Scientist: A loop glutamate sits amid the helices of this site on an aminotransferase class I/class II large domain-containing protein from Atribacteria bacterium. The binder is an antibody Fv, with heavy (HC) and light (LC) chains each numbered sequentially.

The target is: MVARLNEIEGISCLMPPGAFYAFPDVKEILEREIDYNWNKIKNSFDLSNYILKVAEVAVVPGIAFKAEGYLRISYATSMENIKEGLDRIEKLLK

The starting design is: VH: QVQLVESGGGLVQPGGSLRLSCAASGLTSSNSSMNWVRQAPGKGLEWVSVIFFMDGTLYADSVKGRFTISRHNSKNTLYLEMNSLRPEDTAVYYCARREEIFLMTLAVWGQGTTVTVSS VL: DIQLTQSPSSLSASVGDRVTITCQASQDIYNDLNWYQQKPGKAPKLLIYDATTLQTGVPSRFSASGSGTDFTFTISSLQPEDIATYYCQHFAYFGGQLVTFGGGTKVEIK

The predicted pose of the binder on its target:
């Protein structure tokens, strides 16, 4: 999971201390200002909506936990679902 | 292509409970959000609930706390558990989903199942 | 939450007429608007997505335009099989509503 997140261009993620969450750094992604239906993605809230709306992967925007520039991704689900979710995020953010 | 078939509708008294099912079949990926949409007699379409690929859920305010969306571990069957039913919940209930990943549409619909809440 | 207001709520027109339906969003929704047709006794059918794009297999007499808050759906030459109720629909991520439908426009033949 953390290794896969670090393979996505523009994302870096430290090994979580355990538990069911990862906290990828997405500041480089946000600097791209990705056009989503004619609107640029400028913050973690916009990025989380884009990921949810298009990839159907619910993530918590960093603004919601006082860590703008990061997301919170749960991986307390099956390995198959985690792999599919990460594949979707990678494809979405290319 | 995905086909959706709803079942479990019927007549129920106010305050009662009912469980709807939606069976999905087809060769395409089943890793898409599933929605319930209802239509009261002579009225428009009203979104009820969604379950996302990663099992997050959202509900319309009109049903929050009374309805629960879920799906079977195989992800081929969608459920709507309806409790504390009211006459205004009377409707045809459709399940609906996206056909393609990344396309924000409700492109695949079932035929609907009718729920009547009446004394 | 975002509200979609369709106009008119119903209309009658003759075969061959140009029919126009509008949908107004309560705030800027970009091009995130879809159009559906629902024939009597049937499930809704997707016609147009992303404001302007025809779904595969949809006849070319159907078209739509708009962005932001004002959207238009057009049938260039009404046919008898177009008797239906037409809905606009938006996906929203704010508030408690993910999917919002307009109130619908019932289209009948004179």
């Amino acid at each position: 999971m953390v290794a896969r997140l670090n393979e996505i261009e523009g994302i870096s993620c430290l090994m979580p201390p355990g538990a069911f969450y990862a906290f990828p750094d997405v500041k480089e992604i946000l600097e791209r200002e990705i056009d989503y239906n004619w609107n640029k993605i400028k913050n973690s809230f916009d990025l989380s909506n884009y990921i949810l709306k298009v990839a159907e992967v619910a993530v918590v925007p960093g603004i919601a936990f006082k860590a703008e520039g990061y997301l919170r991704i749960s991986y307390a689900t099956s390995m198959e679902n985690i792999k599919e979710g990460l594949d979707r995020i990678e494809k979405l953010l290319k | 292509q995905v086909q959706l078939v709803e079942s479990g509708g019927g007549l129920v008294q106010p305050g009662g409970s009912l469980r709807l099912s939606c069976a999905a079949s087809g060769l395409t990926s089943s890793n898409s959000s599933m929605n319930w949409v209802r239509q009261a007699p002579g009225k428009g379409l009203e979104w009820v609930s969604v379950i996302f690929f990663m099992d997050g859920t959202l509900y319309a305010d009109s049903v929050k706390g009374r309805f629960t969306i879920s799906r079977h571990n195989s992800k081929n069957t969608l459920y709507l558990e309806m409790n504390s039913l009211r006459p205004e919940d009377t409707a045809v209930y459709y399940c609906a989903r996206r056909e393609e990943i990344f396309l924000m549409t409700l492109a695949v619909w079932g035929q609907g199942t009718t729920v009547t809440v009446s004394s | 939450d975002i509200q979609l207001t369709q106009s008119p709520s119903s209309l009658s027109a003759s075969v061959g007429d140009r029919v126009t339906i509008t949908c107004q969003a309560s705030q800027d929704i970009y091009n995130d608007l879809n159009w559906y047709q629902q024939k009597p006794g049937k499930a809704p059918k997707l016609l147009i997505y992303d404001a302007t794009t025809l779904q595969t297999g949809v006849p070319s007499r159907f078209s739509a335009s708009g962005s932001g808050t004002d959207f238009t759906f057009t049938i260039s030459s009404l046919q008898p099989e177009d008797i239906a109720t037409y809905y606009c629909q938006h996906f929203a991520y704010f508030g408690g509503q993910l999917v919002t439908f307009g109130g619908g426009t019932k289209v009948e033949i004179k």

How is that glutamate held?

Colleague: Target Glu56 forms a salt bridge with HC Arg98, hydrogen-bonds to HC Ser33 and rests against HC Phe52. These structures and all the outcomes are predictions, with no measurements behind them.

Scientist: What happens in the first trial, with HC F53L, LC F91G and LC Y93N?

Colleague: It ranks lower. Originally, HC Phe53 lies against target Asn81, Glu84 and Arg88, LC Phe91 grazes target Lys53, and LC Tyr93 meets target Leu52. Smaller side chains may lose that packing, but the variant has no reliable placement.

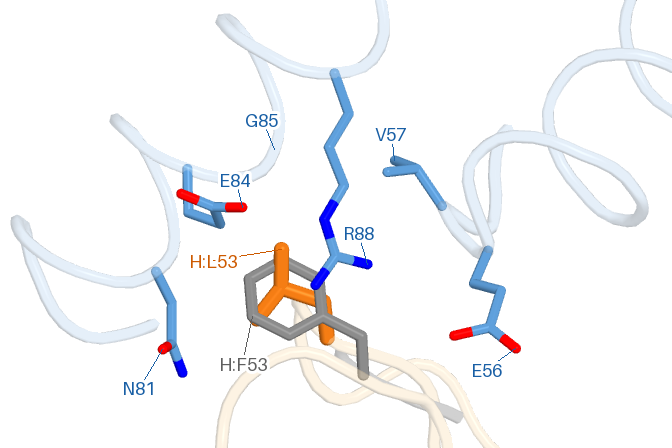
HC F53L is shown with the old side chain gray, the new one orange, and target residues including Asn81, Glu84 and Arg88 blue. Here and below, any dashes link polar atoms that lie close in one sampled model; the text follows the consensus of the predictions, so the two can differ.

Scientist: And HC F52L with LC N31D and F94Y?

Colleague: That set is computed to be unfavorable. Beforehand, HC Phe52 covers target Leu52 and Glu56, LC Asn31 brushes target Asn37 and Trp38, and LC Phe94 meets target Phe45. The new contacts are uncertain, and no single mutation can be blamed.

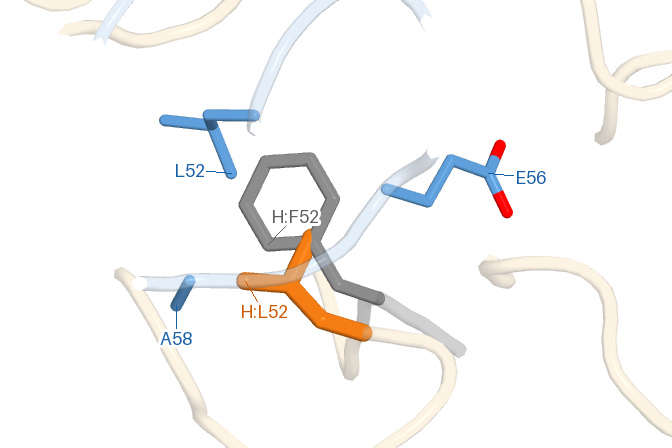
HC F52L appears beside target Leu52, Glu56 and Ala58.

Scientist: What about HC F102G alone?

Colleague: It is predicted to be tolerated, but isn't kept. The ring contacts target Val54, Ala55, Arg88 and Lys91, whereas glycine only skims target Lys53, and some packing elsewhere disappears too. The contacts don't explain why this costs so little.

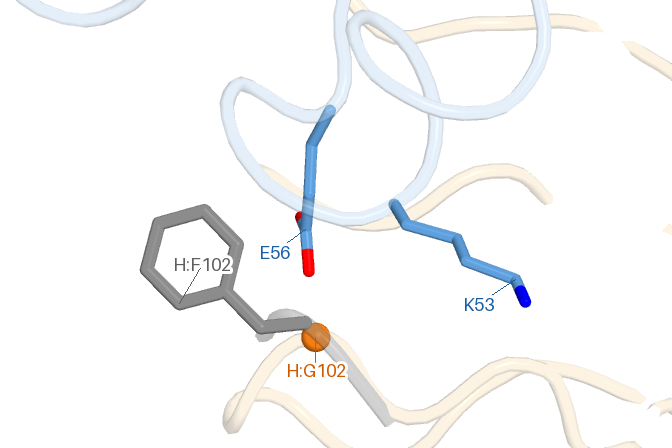
HC F102G is shown near target Lys53 and Glu56, with the old binder overlaid on the new pose.

Scientist: How do HC F53N, LC D32E and LC F94M fare?

Colleague: The variant is expected to be a weaker binder. LC Asp32 originally hydrogen-bonds to target Asn37 and pairs with target Lys53. Lengthening it while removing both aromatic rings may spoil the fit, though the new arrangement is unresolved.

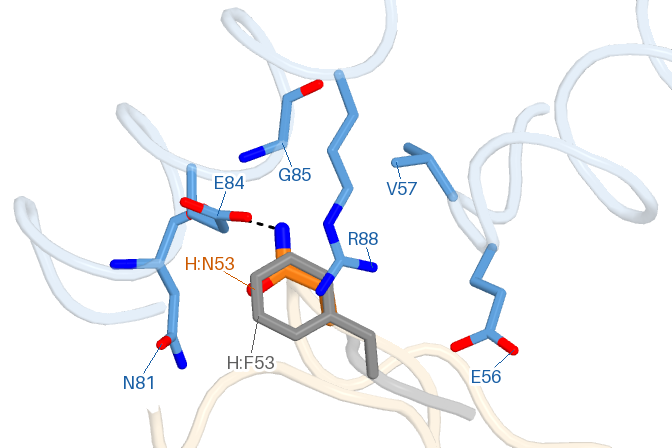
HC F53N appears with target Asn81, Glu84 and Arg88.

Scientist: And HC N31Y with LC Y30L and N31F?

Colleague: They are predicted to be damaging. HC Asn31 has a backbone hydrogen bond with target Arg88. LC Tyr30 hydrogen-bonds to target Asn37 and Trp38, which LC Asn31 only brushes. Leucine lacks tyrosine's hydroxyl, a possible cause, but no dependable pose emerges.

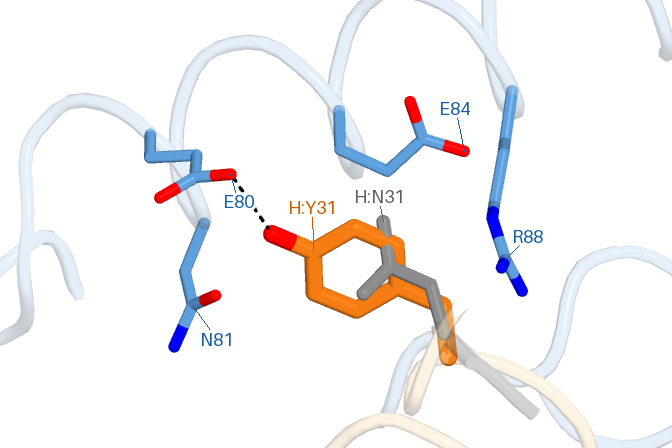
HC N31Y is drawn with target Glu80, Asn81, Glu84 and Arg88.

Scientist: What does HC R98M do?

Colleague: It ranks far lower. Arginine pairs with target Glu56 and hydrogen-bonds to the backbone of target Lys53 and Val54. Methionine offers neither the charge nor the donors, which probably explains why the variant cannot be placed confidently.

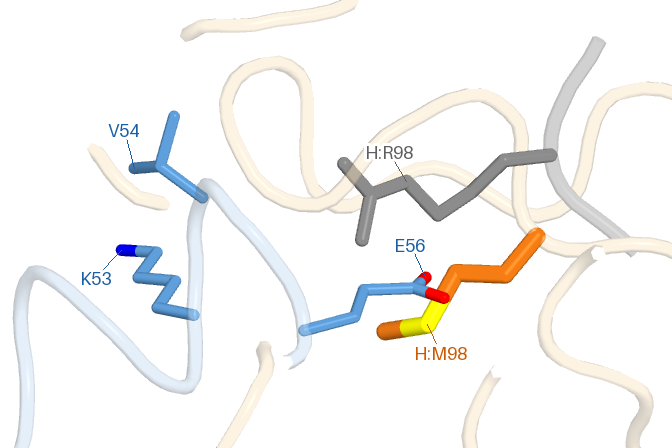
HC R98M is overlaid on the earlier pose beside target Lys53, Val54 and Glu56.

Scientist: How about HC F53H, HC F102Y and LC Y93S?

Colleague: Together they are computed to be strongly unfavorable. Both HC phenylalanines contacting target Arg88 become more polar, and the LC ring against target Leu52 goes. Nonpolar packing may suffer, but the resulting geometry is uncertain.

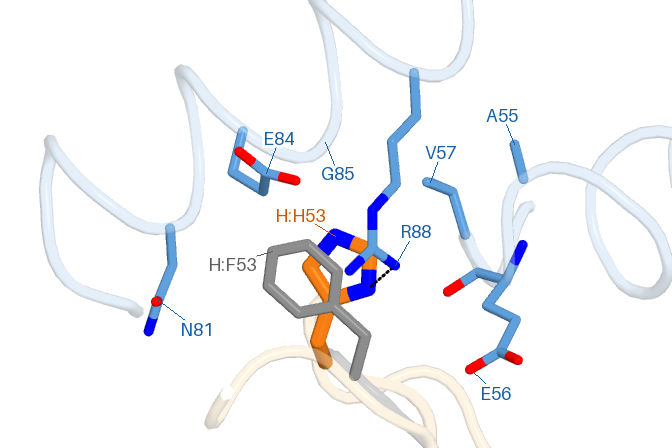
HC F53H appears among target Glu56, Asn81, Glu84 and Arg88.

Scientist: And F52L, R98K and F102P, all in HC?

Colleague: This trial ranks lower. The rings against target Leu52 and Val54 go, and lysine, though positive, may not reproduce arginine's branched hydrogen bonding. No trustworthy pose is available to check that.

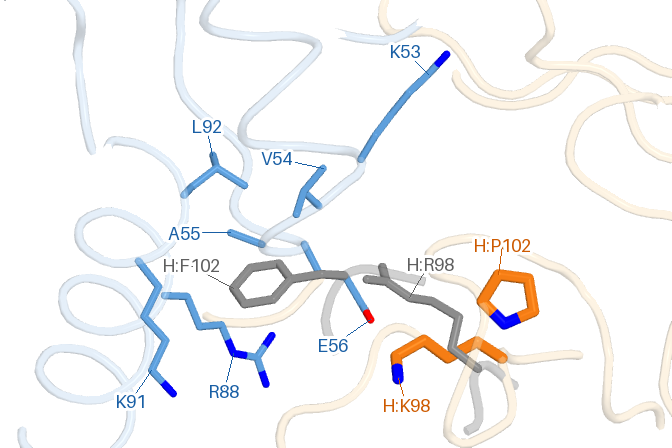
HC R98K and F102P are drawn with target Lys53, Val54, Glu56, Arg88 and Lys91.

Scientist: What comes of HC S32D with LC Y30E and D32E?

Colleague: They rank about level, so the starting design remains the current lead. HC Asp32 gains a salt bridge to target Arg88 but sits near negative target Glu56, which serine merely grazes. LC Glu30 loses tyrosine's hydrogen bonds and approaches target Asp35, while LC Glu32 loses the bridge to target Lys53. Gains and losses may cancel.

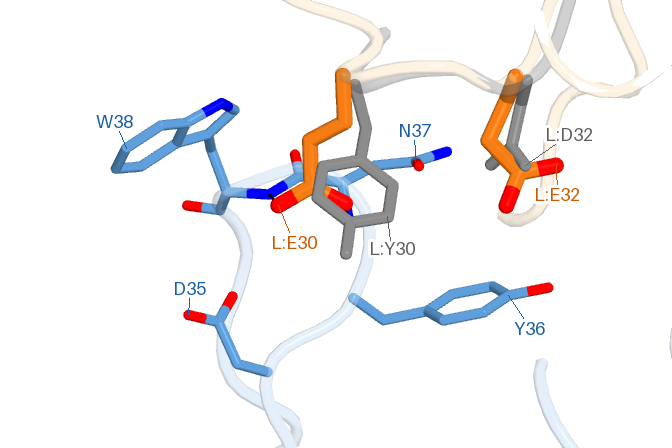
LC Y30E and D32E are shown near target Asp35, Asn37 and Trp38, with the old binder overlaid on the new pose.

Scientist: What about HC F53N by itself?

Colleague: It is predicted to be damaging. Small, polar asparagine probably cannot replace the ring's packing against target Asn81, Glu84 and Arg88, though its own contacts are unresolved.

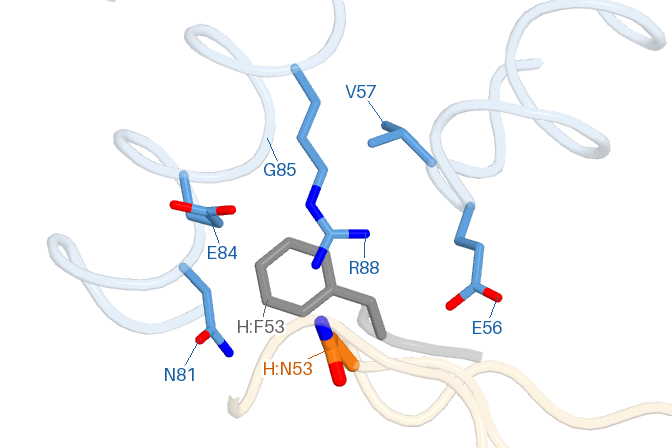
HC F53N is overlaid on the earlier pose near target Asn81, Glu84 and Arg88.

Scientist: And HC F53V, HC I101P and LC Y93S?

Colleague: This design ranks far higher and becomes the current lead. HC Val53 keeps contact with target Glu84 and Arg88, adding packing and a backbone-to-backbone hydrogen bond with target Glu56. HC Pro101 meets target Arg88 as isoleucine does, while LC Ser93 leaves target Leu52 and brushes target Asn49 and Lys53. Compact valine may let its loop settle closer, but the credit belongs to the set.

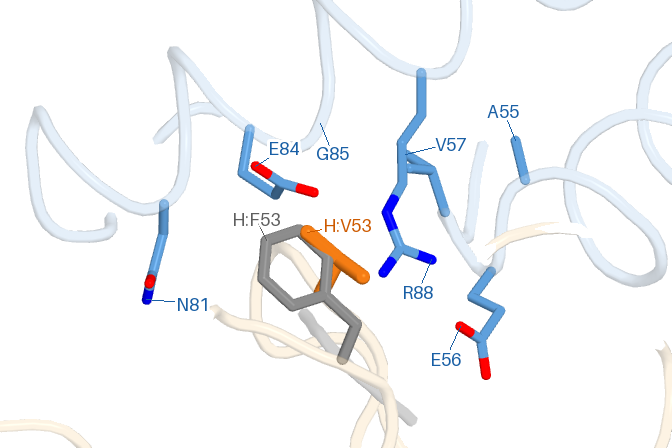
HC F53V appears with target Glu56, Glu84 and Arg88.

Scientist: From there, what does LC Y30T do?

Colleague: It is computed to be neutral, and tyrosine stays. Threonine preserves the packing against target Asn37 and Trp38 and hydrogen-bonds to that asparagine, so a ring seems optional here.

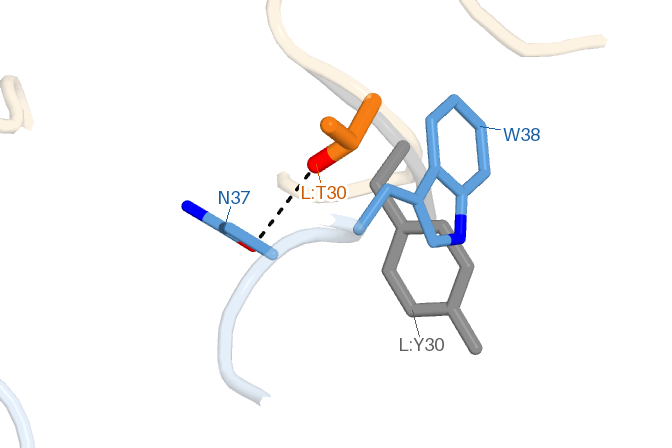
LC Y30T is drawn beside target Asn37 and Trp38.

Scientist: How do HC S32N, HC P101V and LC F91R compare?

Colleague: A much weaker binder is expected. HC residue 32 switches its hydrogen bond from target Glu56 to target Arg88, HC Val101 makes no lasting contact, and LC residue 91 loses its backbone hydrogen bond with target Lys53. The binder shifts, and HC Arg98 also loses its bond to that lysine, suggesting a loosened central grip.

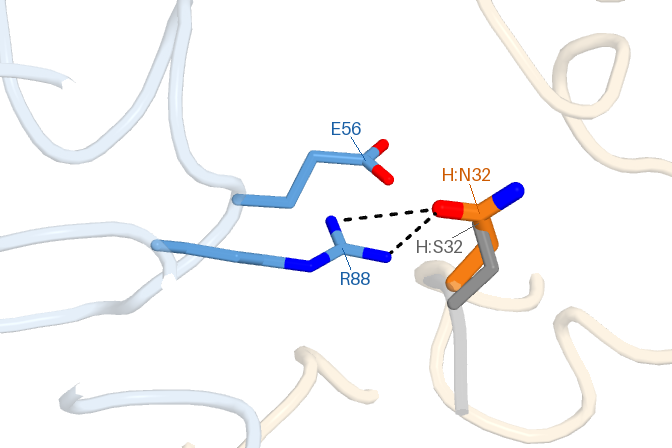
HC S32N appears with target Glu56 and Arg88.

Scientist: What about HC F52L alone?

Colleague: It is predicted to be advantageous and joins the current lead. Leucine touches target Leu52, Glu56 and Ala58 just as phenylalanine does, and HC Leu58 now reaches target Leu52, perhaps because there is more room. The earlier losing trials containing this mutation have other changes and a different background.

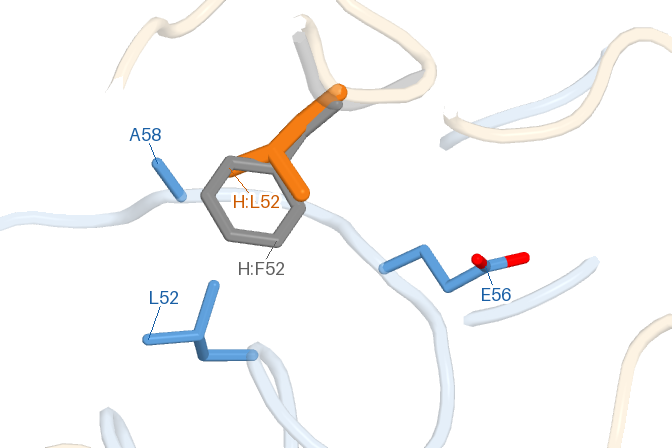
HC F52L is shown with target Leu52, Glu56 and Ala58.

Scientist: And HC P101D?

Colleague: That is computed to be strongly unfavorable, so proline stays. In the current lead, proline only skims target Val54, Glu56 and Arg88, and aspartate holds no steady contact. Despite gains elsewhere, HC Arg98 loses its bond to the target Lys53 backbone, and HC Leu52 and Leu58 lose some packing. Proline may shape the loop, and an acid may be repelled by target Glu56.

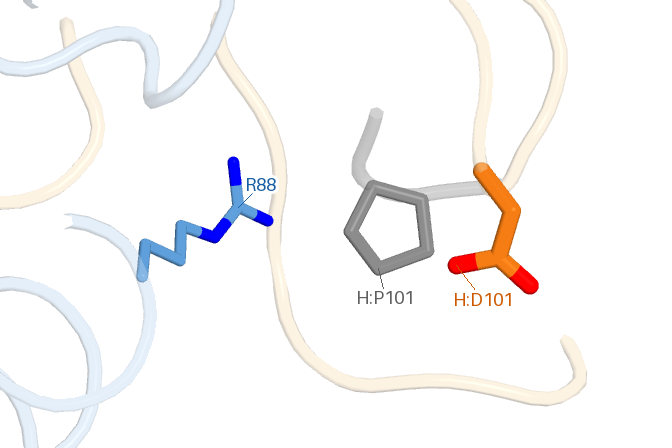
HC P101D is drawn with target Arg88.

Scientist: Which design is best overall?

Colleague: The one carrying HC F52L, F53V and I101P with LC Y93S. It ranks far higher than the start, with a confidently predicted interface.

Its sequence is: VH: QVQLVESGGGLVQPGGSLRLSCAASGLTSSNSSMNWVRQAPGKGLEWVSVILVMDGTLYADSVKGRFTISRHNSKNTLYLEMNSLRPEDTAVYYCARREEPFLMTLAVWGQGTTVTVSS VL: DIQLTQSPSSLSASVGDRVTITCQASQDIYNDLNWYQQKPGKAPKLLIYDATTLQTGVPSRFSASGSGTDFTFTISSLQPEDIATYYCQHFASFGGQLVTFGGGTKVEIK

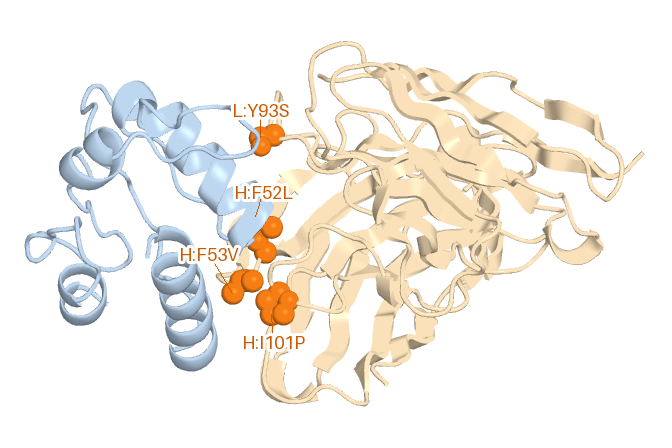
The final complex shows the target pale blue and the binder pale orange, with side chains that differ from the start as orange spheres.

Scientist: So what does this target want from a binder?

Colleague: The predictions favor a polar grip on target Glu56, through arginine at HC 98, serines at HC 32 and 33, and the backbone of HC 53. Around it they favor compact nonpolar residues: leucine at HC 52, plus valine at HC 53 and proline at HC 101, which arrive together with LC Ser93. LC Asp32 pairs with target Lys53 and LC Phe94 covers target Phe45, though neither is tested alone. The rings at HC 102 and LC 30 each appear replaceable. The predictions argue against trading HC Arg98 for an uncharged side chain, putting asparagine at HC 53, or placing an acid at HC 101.